The target is TusC, a subunit of a sulfurtransferase complex from Gammaproteobacteria.

Target sequence: MTDNTSATDGSKRILLVCRHAPYGTSLARESIETALAAGALGVDITLLFINDGVWQLYNHQQVSVIAAKNHGAMLSALPLYGVERLLVDEKSLSERGIKASNLTDIAEVIDKDQVKHLLANCKVILSF

The binder is a 64-residue minibinder, starting from this sequence: MKDEKVKLYIFILELPDGDIRRFATPDSDDEELLDWFKDVYGDDLSVETYQKGNIRIIHLVVKD

The predicted pose of the binder on its target:
């Protein structure tokens, strides 16, 4: 164990890996509800959207499903609870033909090296 | 198809410095998550899978 990791709050950081589209199951909703609750309690939580989870960040004005509109509203609340960084896997976007311009304004696209760094710096990882 | 029902997947990610990240996930998308890890780490990743009853454990070891 390196001394620099013990000198930071990085050991408290939770990484929530969101892997499911906002439709068809409750898993996407549950993951965002978890992030809101964690943020409300002052827990340092970071969201990483991969695979079909990237659809959660798709611009919801192009979607008429009521559940998807409610999901978008929950995402917009995240910064109010201190969850300000919504990270999106570049490879997952590319595989689905999604451009960064198709995503909500708060989404931040990260590459493979940034993903590796994130996985190395979050001691607790949850995935829905 | 008539596959055994796995109800819980546990991923154990072992990093080069020996640190471990553990997480569990529902069924049905373990191969997609595994493929994602293989894409992230490429040839540096070795994978070992165990199954005990309804639980599948995927042990991912990242070599430096």
């Amino acid at each position: 164990m390196t001394d620099n990791t013990s000198a930071t709050d990085g050991s408290k950081r939770i990484l929530l890996v969101c892997r499911h589209a906002p439709y068809g199951t409750s898993l996407a909703r549950e993951s965002i509800e978890t992030a809101l609750a964690a943020g409300a309690l002052g827990v340092d939580i970071t969201l990483l959207f991969i695979n079909d989870g990237v659809w959660q960040l798709y611009n919801h004005q192009q979607v008429s499903v009521i559940a998807a509109k409610n999901h978008g509203a929950m995402l917009s609340a995240l910064p109010l609870y201190g969850v300000e960084r919504l990270l999106v896997d570049e490879k997952s976007l590319s595989e689905r033909g999604i451009k960064a311009s198709n995503l909500t304004d708060i989404a931040e696209v990260i590459d493979k090296d940034q993903v590796k760094h994130l996985l190395a710096n979050c001691k607790v990882i949850l995935s829905f | 198809m008539k596959d055994e029902k796995v109800k819980l997947y546990i991923f154990i990610l072992e990093l080069p410095d020996g640190d471990i990240r553990r997480f569990a996930t529902p069924d049905s998308d373990d191969e997609e998550l595994l493929d994602w890890f293989k894409d992230v780490y490429g040839d540096d990743l070795s994978v070992e899978t165990y199954q005990k009853g309804n639980i599948r454990i995927i042990h991912l070891v990242v070599k430096d």

The site on TusC combines hydrophobic side chains (V17, L48, I50, V115, L119, A120, I125) with charged ones (R19, D89, K91, E95, R96, K112, K116, K123). The binder meets it mainly through its first helix and second strand. All structures and effects reported here are computed, not measured.

Each design is compared with the baseline, the best sequence up to that point. Substitutions are always in the binder, and target residues are identified as such.

## Design 1

L15->F renders the binder stickier toward the target in the prediction. In the first strand, L15 rests against target A120, while F15 also reaches target L119. The larger ring probably covers more of this hydrophobic patch, offsetting a lost hydrogen bond from binder R21 to the target L119 backbone. Binder W36 also gains contact with target N51. F15 joins the baseline.

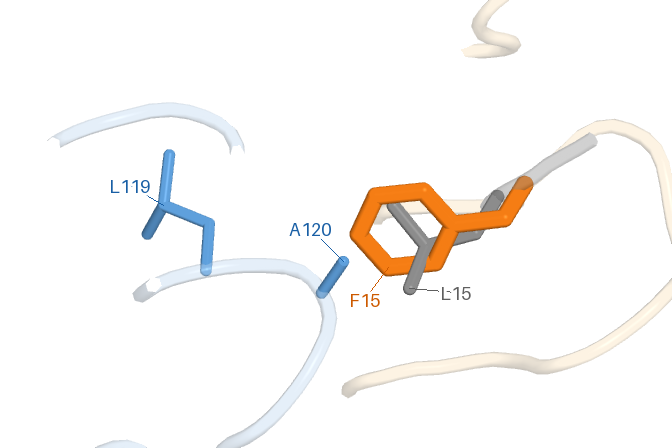
L15->F beside target L119 and A120, with the old side chain gray, the new one orange and target residues blue. Throughout, dashed lines are the polar contacts of just the one model drawn; the description keeps to bonds found in a majority of the models.

## Design 2

With L33->M, F37->W and D39->E in the first helix, the predicted hold on the target is far looser. M33 keeps the contact with target R19, and W37 settles against target L119, which F37 only grazes. E39 forms a salt bridge with target K91, but sits near the like-charged target E95 and lacks D39's backbone hydrogen bond to target K112. That may contribute, though no single substitution can be blamed. The baseline stays.

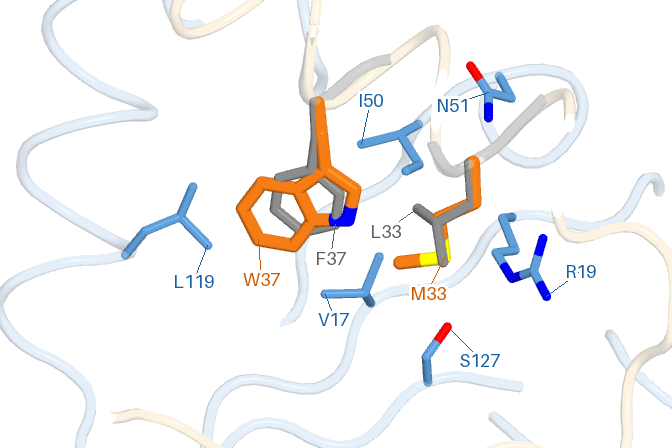
L33->M and F37->W among target V17, R19, I50 and L119.

## Design 3

Swap in Y41->F and the result is a weaker predicted binder. Both rings lie against target K116 and L119, so removing the hydroxyl leaves this helix position with the same partners. Binder W36 loses touch with target N51, but the contacts offer no clear explanation. The baseline keeps Y41.

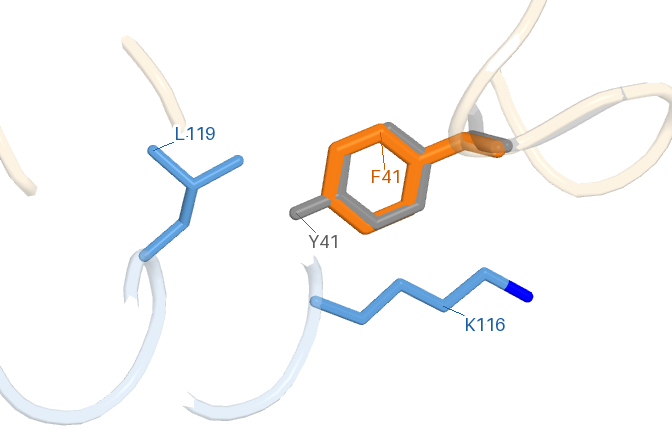
Y41->F next to target K116 and L119.

## Design 4

Together, R21->Y, L33->Y, D39->E and V40->W are predicted to reduce affinity sharply. The model cannot place this binder reliably, so its new contacts are unknown. In the baseline, second-strand R21 hydrogen-bonds to the backbone of target A120 and C122, and helix residue V40 fits against target V115 and K116. Several bulky rings at once may crowd the interface. None of the substitutions is kept.

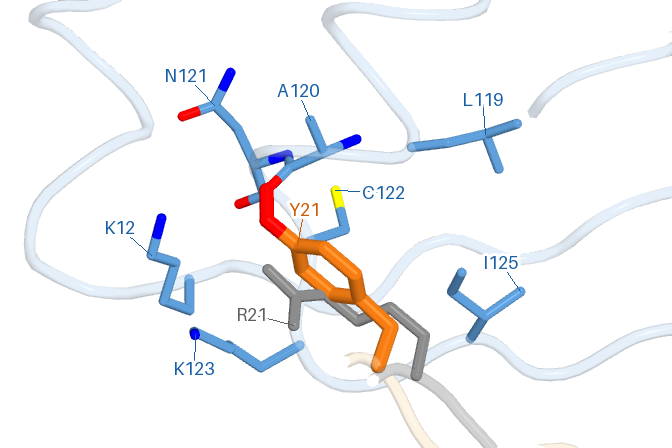
R21->Y near target A120, C122, K123 and I125.

## Design 5

What R21->I, F23->V and T25->H produce is weaker predicted binding. All three lie in the second strand. I21 stays against target C122 and I125 but cannot make arginine's hydrogen bonds to the target backbone. V23 still meets target I125, with less surface than phenylalanine offers. H25 keeps a hydrogen bond to target R19 and adds contact with target F128. Thinner hydrophobic cover of the target is one possible cause. The baseline is unchanged.

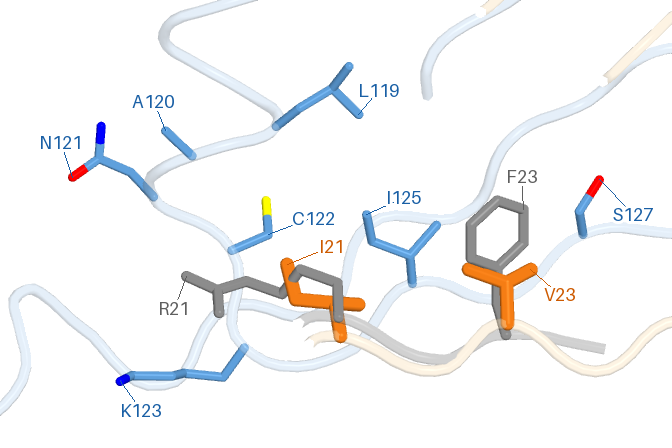
R21->I and F23->V alongside target C122, K123 and I125.

## Design 6

In this model, R21->I, A24->E, L33->F and V40->L appear to leave the binder better at binding the target. Where L33 meets only target R19, F33 also reaches target V17, I50 and S127. L40 adds target K112 to valine's partners, target V115 and K116. I21 again gives up hydrogen bonds while keeping nonpolar contact, and E24, like alanine, just brushes target S127.

Fuller packing by the helix plausibly outweighs the lost hydrogen bonds, including that from binder T25 to target R19, though no substitution is isolated. All four enter the baseline.

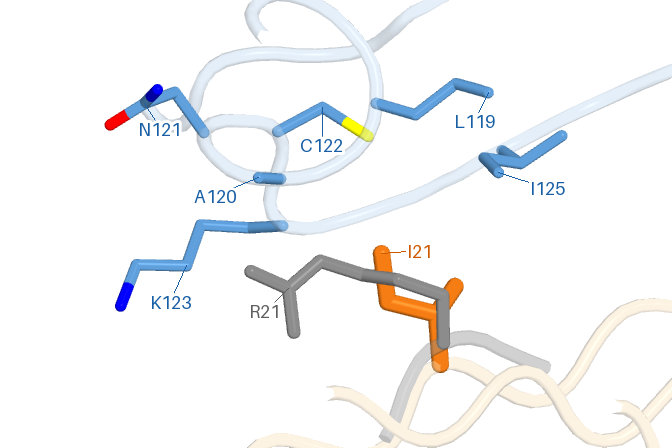
R21->I beside target A120, C122, K123 and I125.

## Design 7

T25->S, W36->Y and Y41->F make the modelled binder much less sticky toward the target. Helix residue W36 lies against target L48, I50, V115 and L119 and hydrogen-bonds to target D89. Y36 keeps that bond and target I50 but loses the other hydrophobic partners, suggesting that the smaller ring underfills the pocket. S25 remains marginal to the interface, and F41 keeps tyrosine's contacts. The baseline stands.

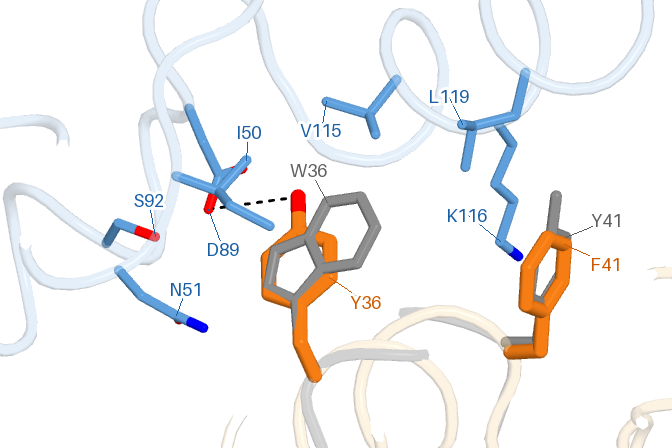
W36->Y and Y41->F with target I50, D89, V115, K116 and L119.

## Design 8

Judged against the baseline, the variant with D19->S, H59->D and D64->N has a predicted hold that is neither firmer nor looser. These positions, in the second strand, the fourth strand and the C-terminus, make no lasting target contact before or after. That probably explains why their charges can change with little effect. They are not carried forward.

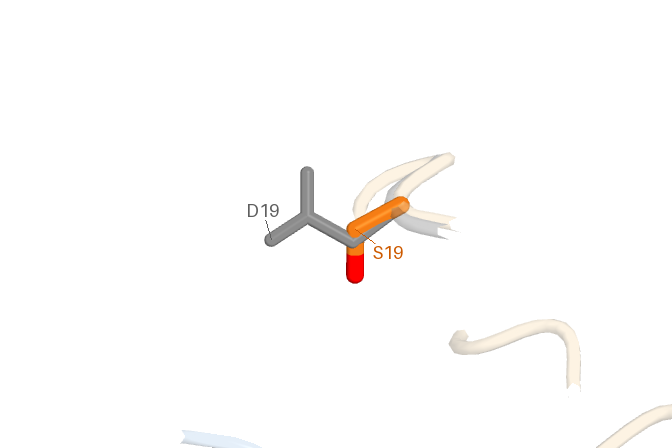
D19->S, with no target residue close enough to draw.

## Design 9

Introduce R22->Y and the binder is expected to bind more weakly. Neither side chain at this second-strand position engages the target consistently, so contacts do not account for the drop. An indirect effect on the strand is conceivable. R22 stays.

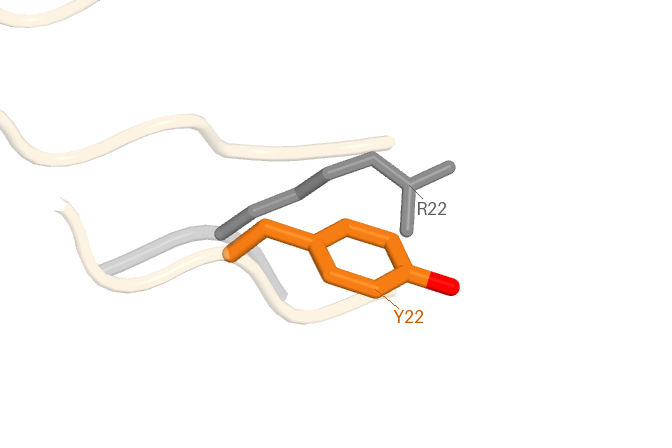
R22->Y, with no target residue within drawing range.

## Design 10

The combination of T25->V, P26->R, F37->L and D39->S is strongly affinity-reducing in the prediction. Loop residue P26 rests on target F128, a contact R26 does not maintain. S39 still touches target K91 but has no charge for aspartate's salt bridge. V25 and L37 stay peripheral, while binder F33 loses target V17 and S127. Several losses probably add up, and the baseline is retained.

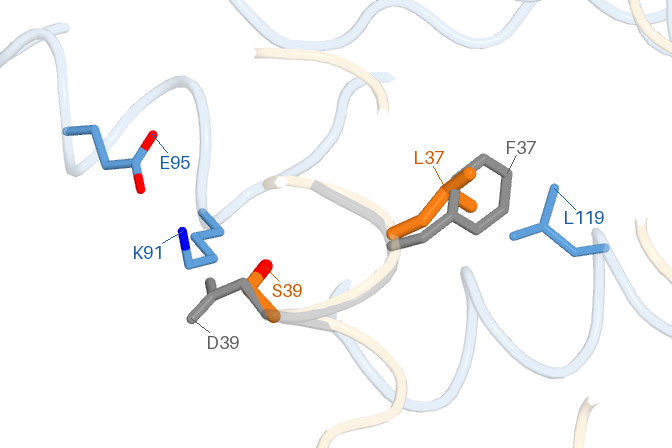
D39->S and F37->L near target K91, E95 and L119.

## Design 11

K2->P, F23->A and W36->Y yield much weaker predicted binding. Position 2, near the N-terminus, stays clear of the target. A23 offers target I125 only a methyl group in place of a ring. Y36 keeps the hydrogen bond to target D89 but loses target L48 and L119. As in design 7, the hydrogen bond alone seems a poor replacement for tryptophan's breadth, although neither design isolates it. Nothing is carried forward.

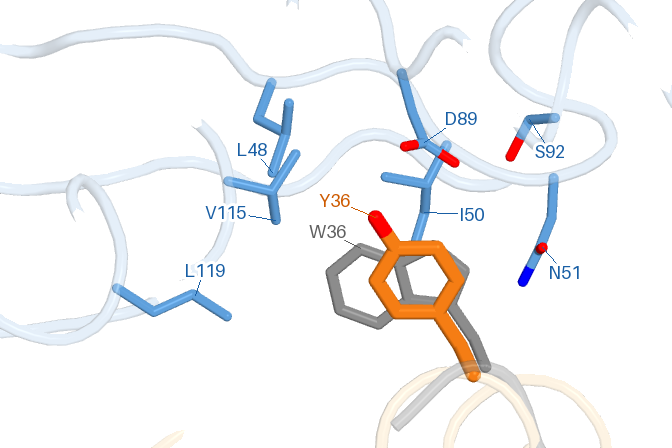
W36->Y among target L48, I50, D89, V115 and L119.

## Design 12

D29->S, E32->D and Y41->P appear to leave the modelled binder far worse at binding, with no dependable placement on the target. In the baseline, loop residue D29 skims target R19 and H20, and helix residue E32 forms a salt bridge with target R96. Aspartate may be too short for that bridge, and proline at 41 both removes a ring and could distort the helix. The baseline holds.

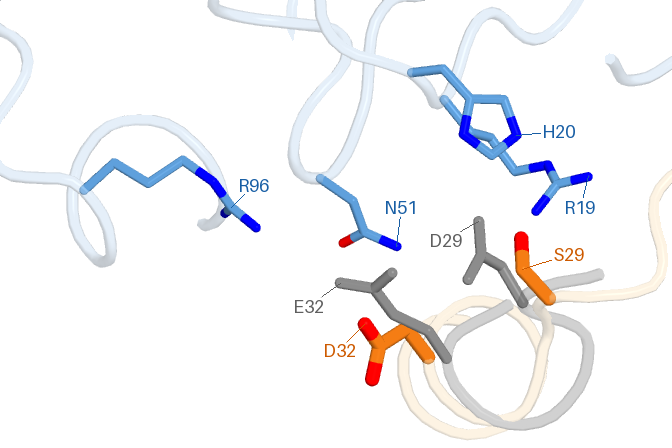
E32->D and D29->S near target R19, H20, N51 and R96.

## Design 13

S28->T, F33->Y and Y41->I render the binder far less sticky in the prediction, and its position on the target becomes uncertain. Loop residue S28 has only slight contact with target R19 to lose. Y33 could push a hydroxyl into the largely nonpolar space by target V17 and I50, while I41 removes the ring lying on target K116 and L119. Either might be costly. The baseline does not change.

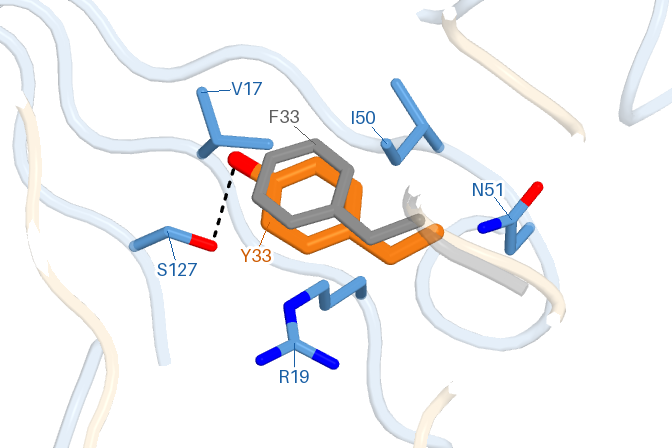
F33->Y beside target V17, R19, I50 and S127.

## Design 14

With M1->N, D30->G and Y41->F, the computed hold on the target is firmer. Neither the N-terminal residue nor helix position 30 has a stable target contact before or after, and F41 keeps target K116 and L119. Binder E32 even loses its salt bridge to target R96, and binder W36 packs less against target D89.

The contacts leave the gain unexplained. Because Y41->F alone lowers predicted binding in design 3, its effect may depend on context, or its companions may compensate. All three join the baseline.

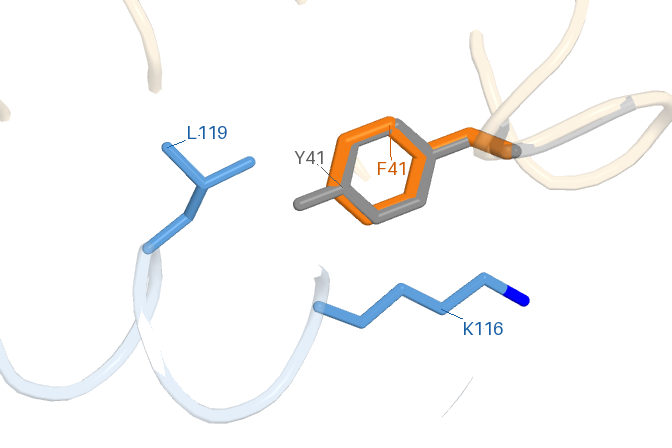
Y41->F against target K116 and L119.

## Design 15

Bring in E24->H, E32->Y, F33->Q and L40->A and the result is a much weaker predicted binder, without a trustworthy bound arrangement. In the baseline, E24 grazes target S127 and E32 touches target N51. The likelier costs are polar Q33 replacing the ring by target V17 and I50, and small A40 replacing the leucine on target K112, V115 and K116. None is adopted.

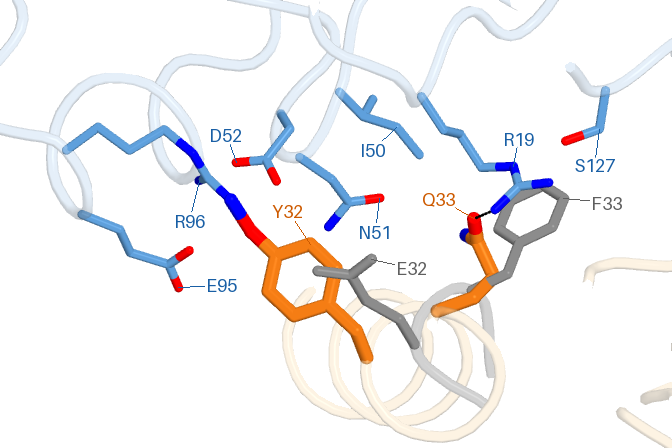
F33->Q and E32->Y near target R19, I50, N51 and R96.

## Design 16

As a set, I21->L, E24->G, T25->K and D29->S lower the predicted affinity. L21 adds target K123 to isoleucine's contacts, K25 reaches target F128, and S29 trades contact with target H20 for a hydrogen bond to target R19. These contacts do not explain the decline. G24 might loosen the strand, or the more positive charge might suit target R19 poorly. The baseline remains.

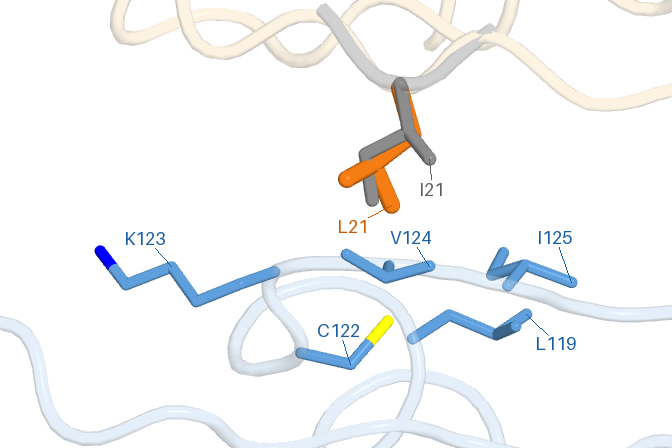
I21->L beside target C122, K123 and I125.

## What the target wants

Design 14 is the best overall, with far better predicted binding than the start. It carries M1->N, L15->F, R21->I, A24->E, D30->G, L33->F, V40->L and Y41->F.

Final sequence: NKDEKVKLYIFILEFPDGDIIRFETPDSDGEEFLDWFKDLFGDDLSVETYQKGNIRIIHLVVKD

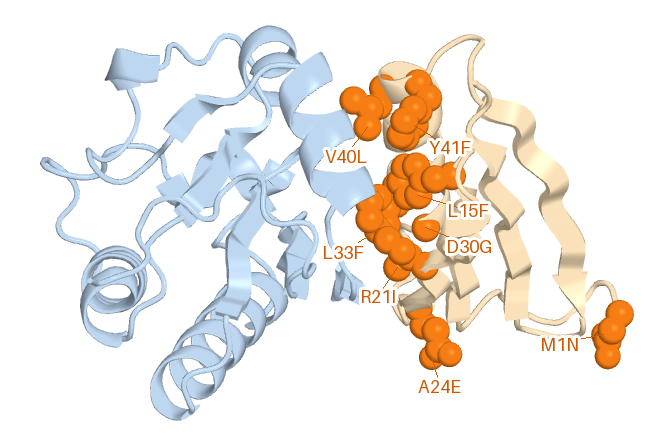
The whole final complex, with the target pale blue, the binder pale orange and side chains that differ from the start as orange spheres.

The predictions favor broad hydrophobic contact from the binder's first helix. W36 spans target L48, I50, V115 and L119 while hydrogen-bonding to target D89. Around it, F33 covers target V17 and I50, L40 covers target V115, and an aromatic ring at 41 lies on target K116 and L119. From the strands, F15 meets target L119 and A120, and I21 and F23 cover target I125. Only F15 has its benefit shown in isolation.

At the rim, the favored design pairs acidic side chains with target cations: binder D27 with target R19, and binder D39 with target K91.

The predictions discourage smaller side chains at binder positions 23 and 36, polar groups at 33, alanine or tryptophan at 40, nonaromatic residues at 41 and replacement of D39, although these lessons all come from combined substitutions. Tyrosine at 22 is disfavored even alone, so a position without target contacts is not necessarily free to change.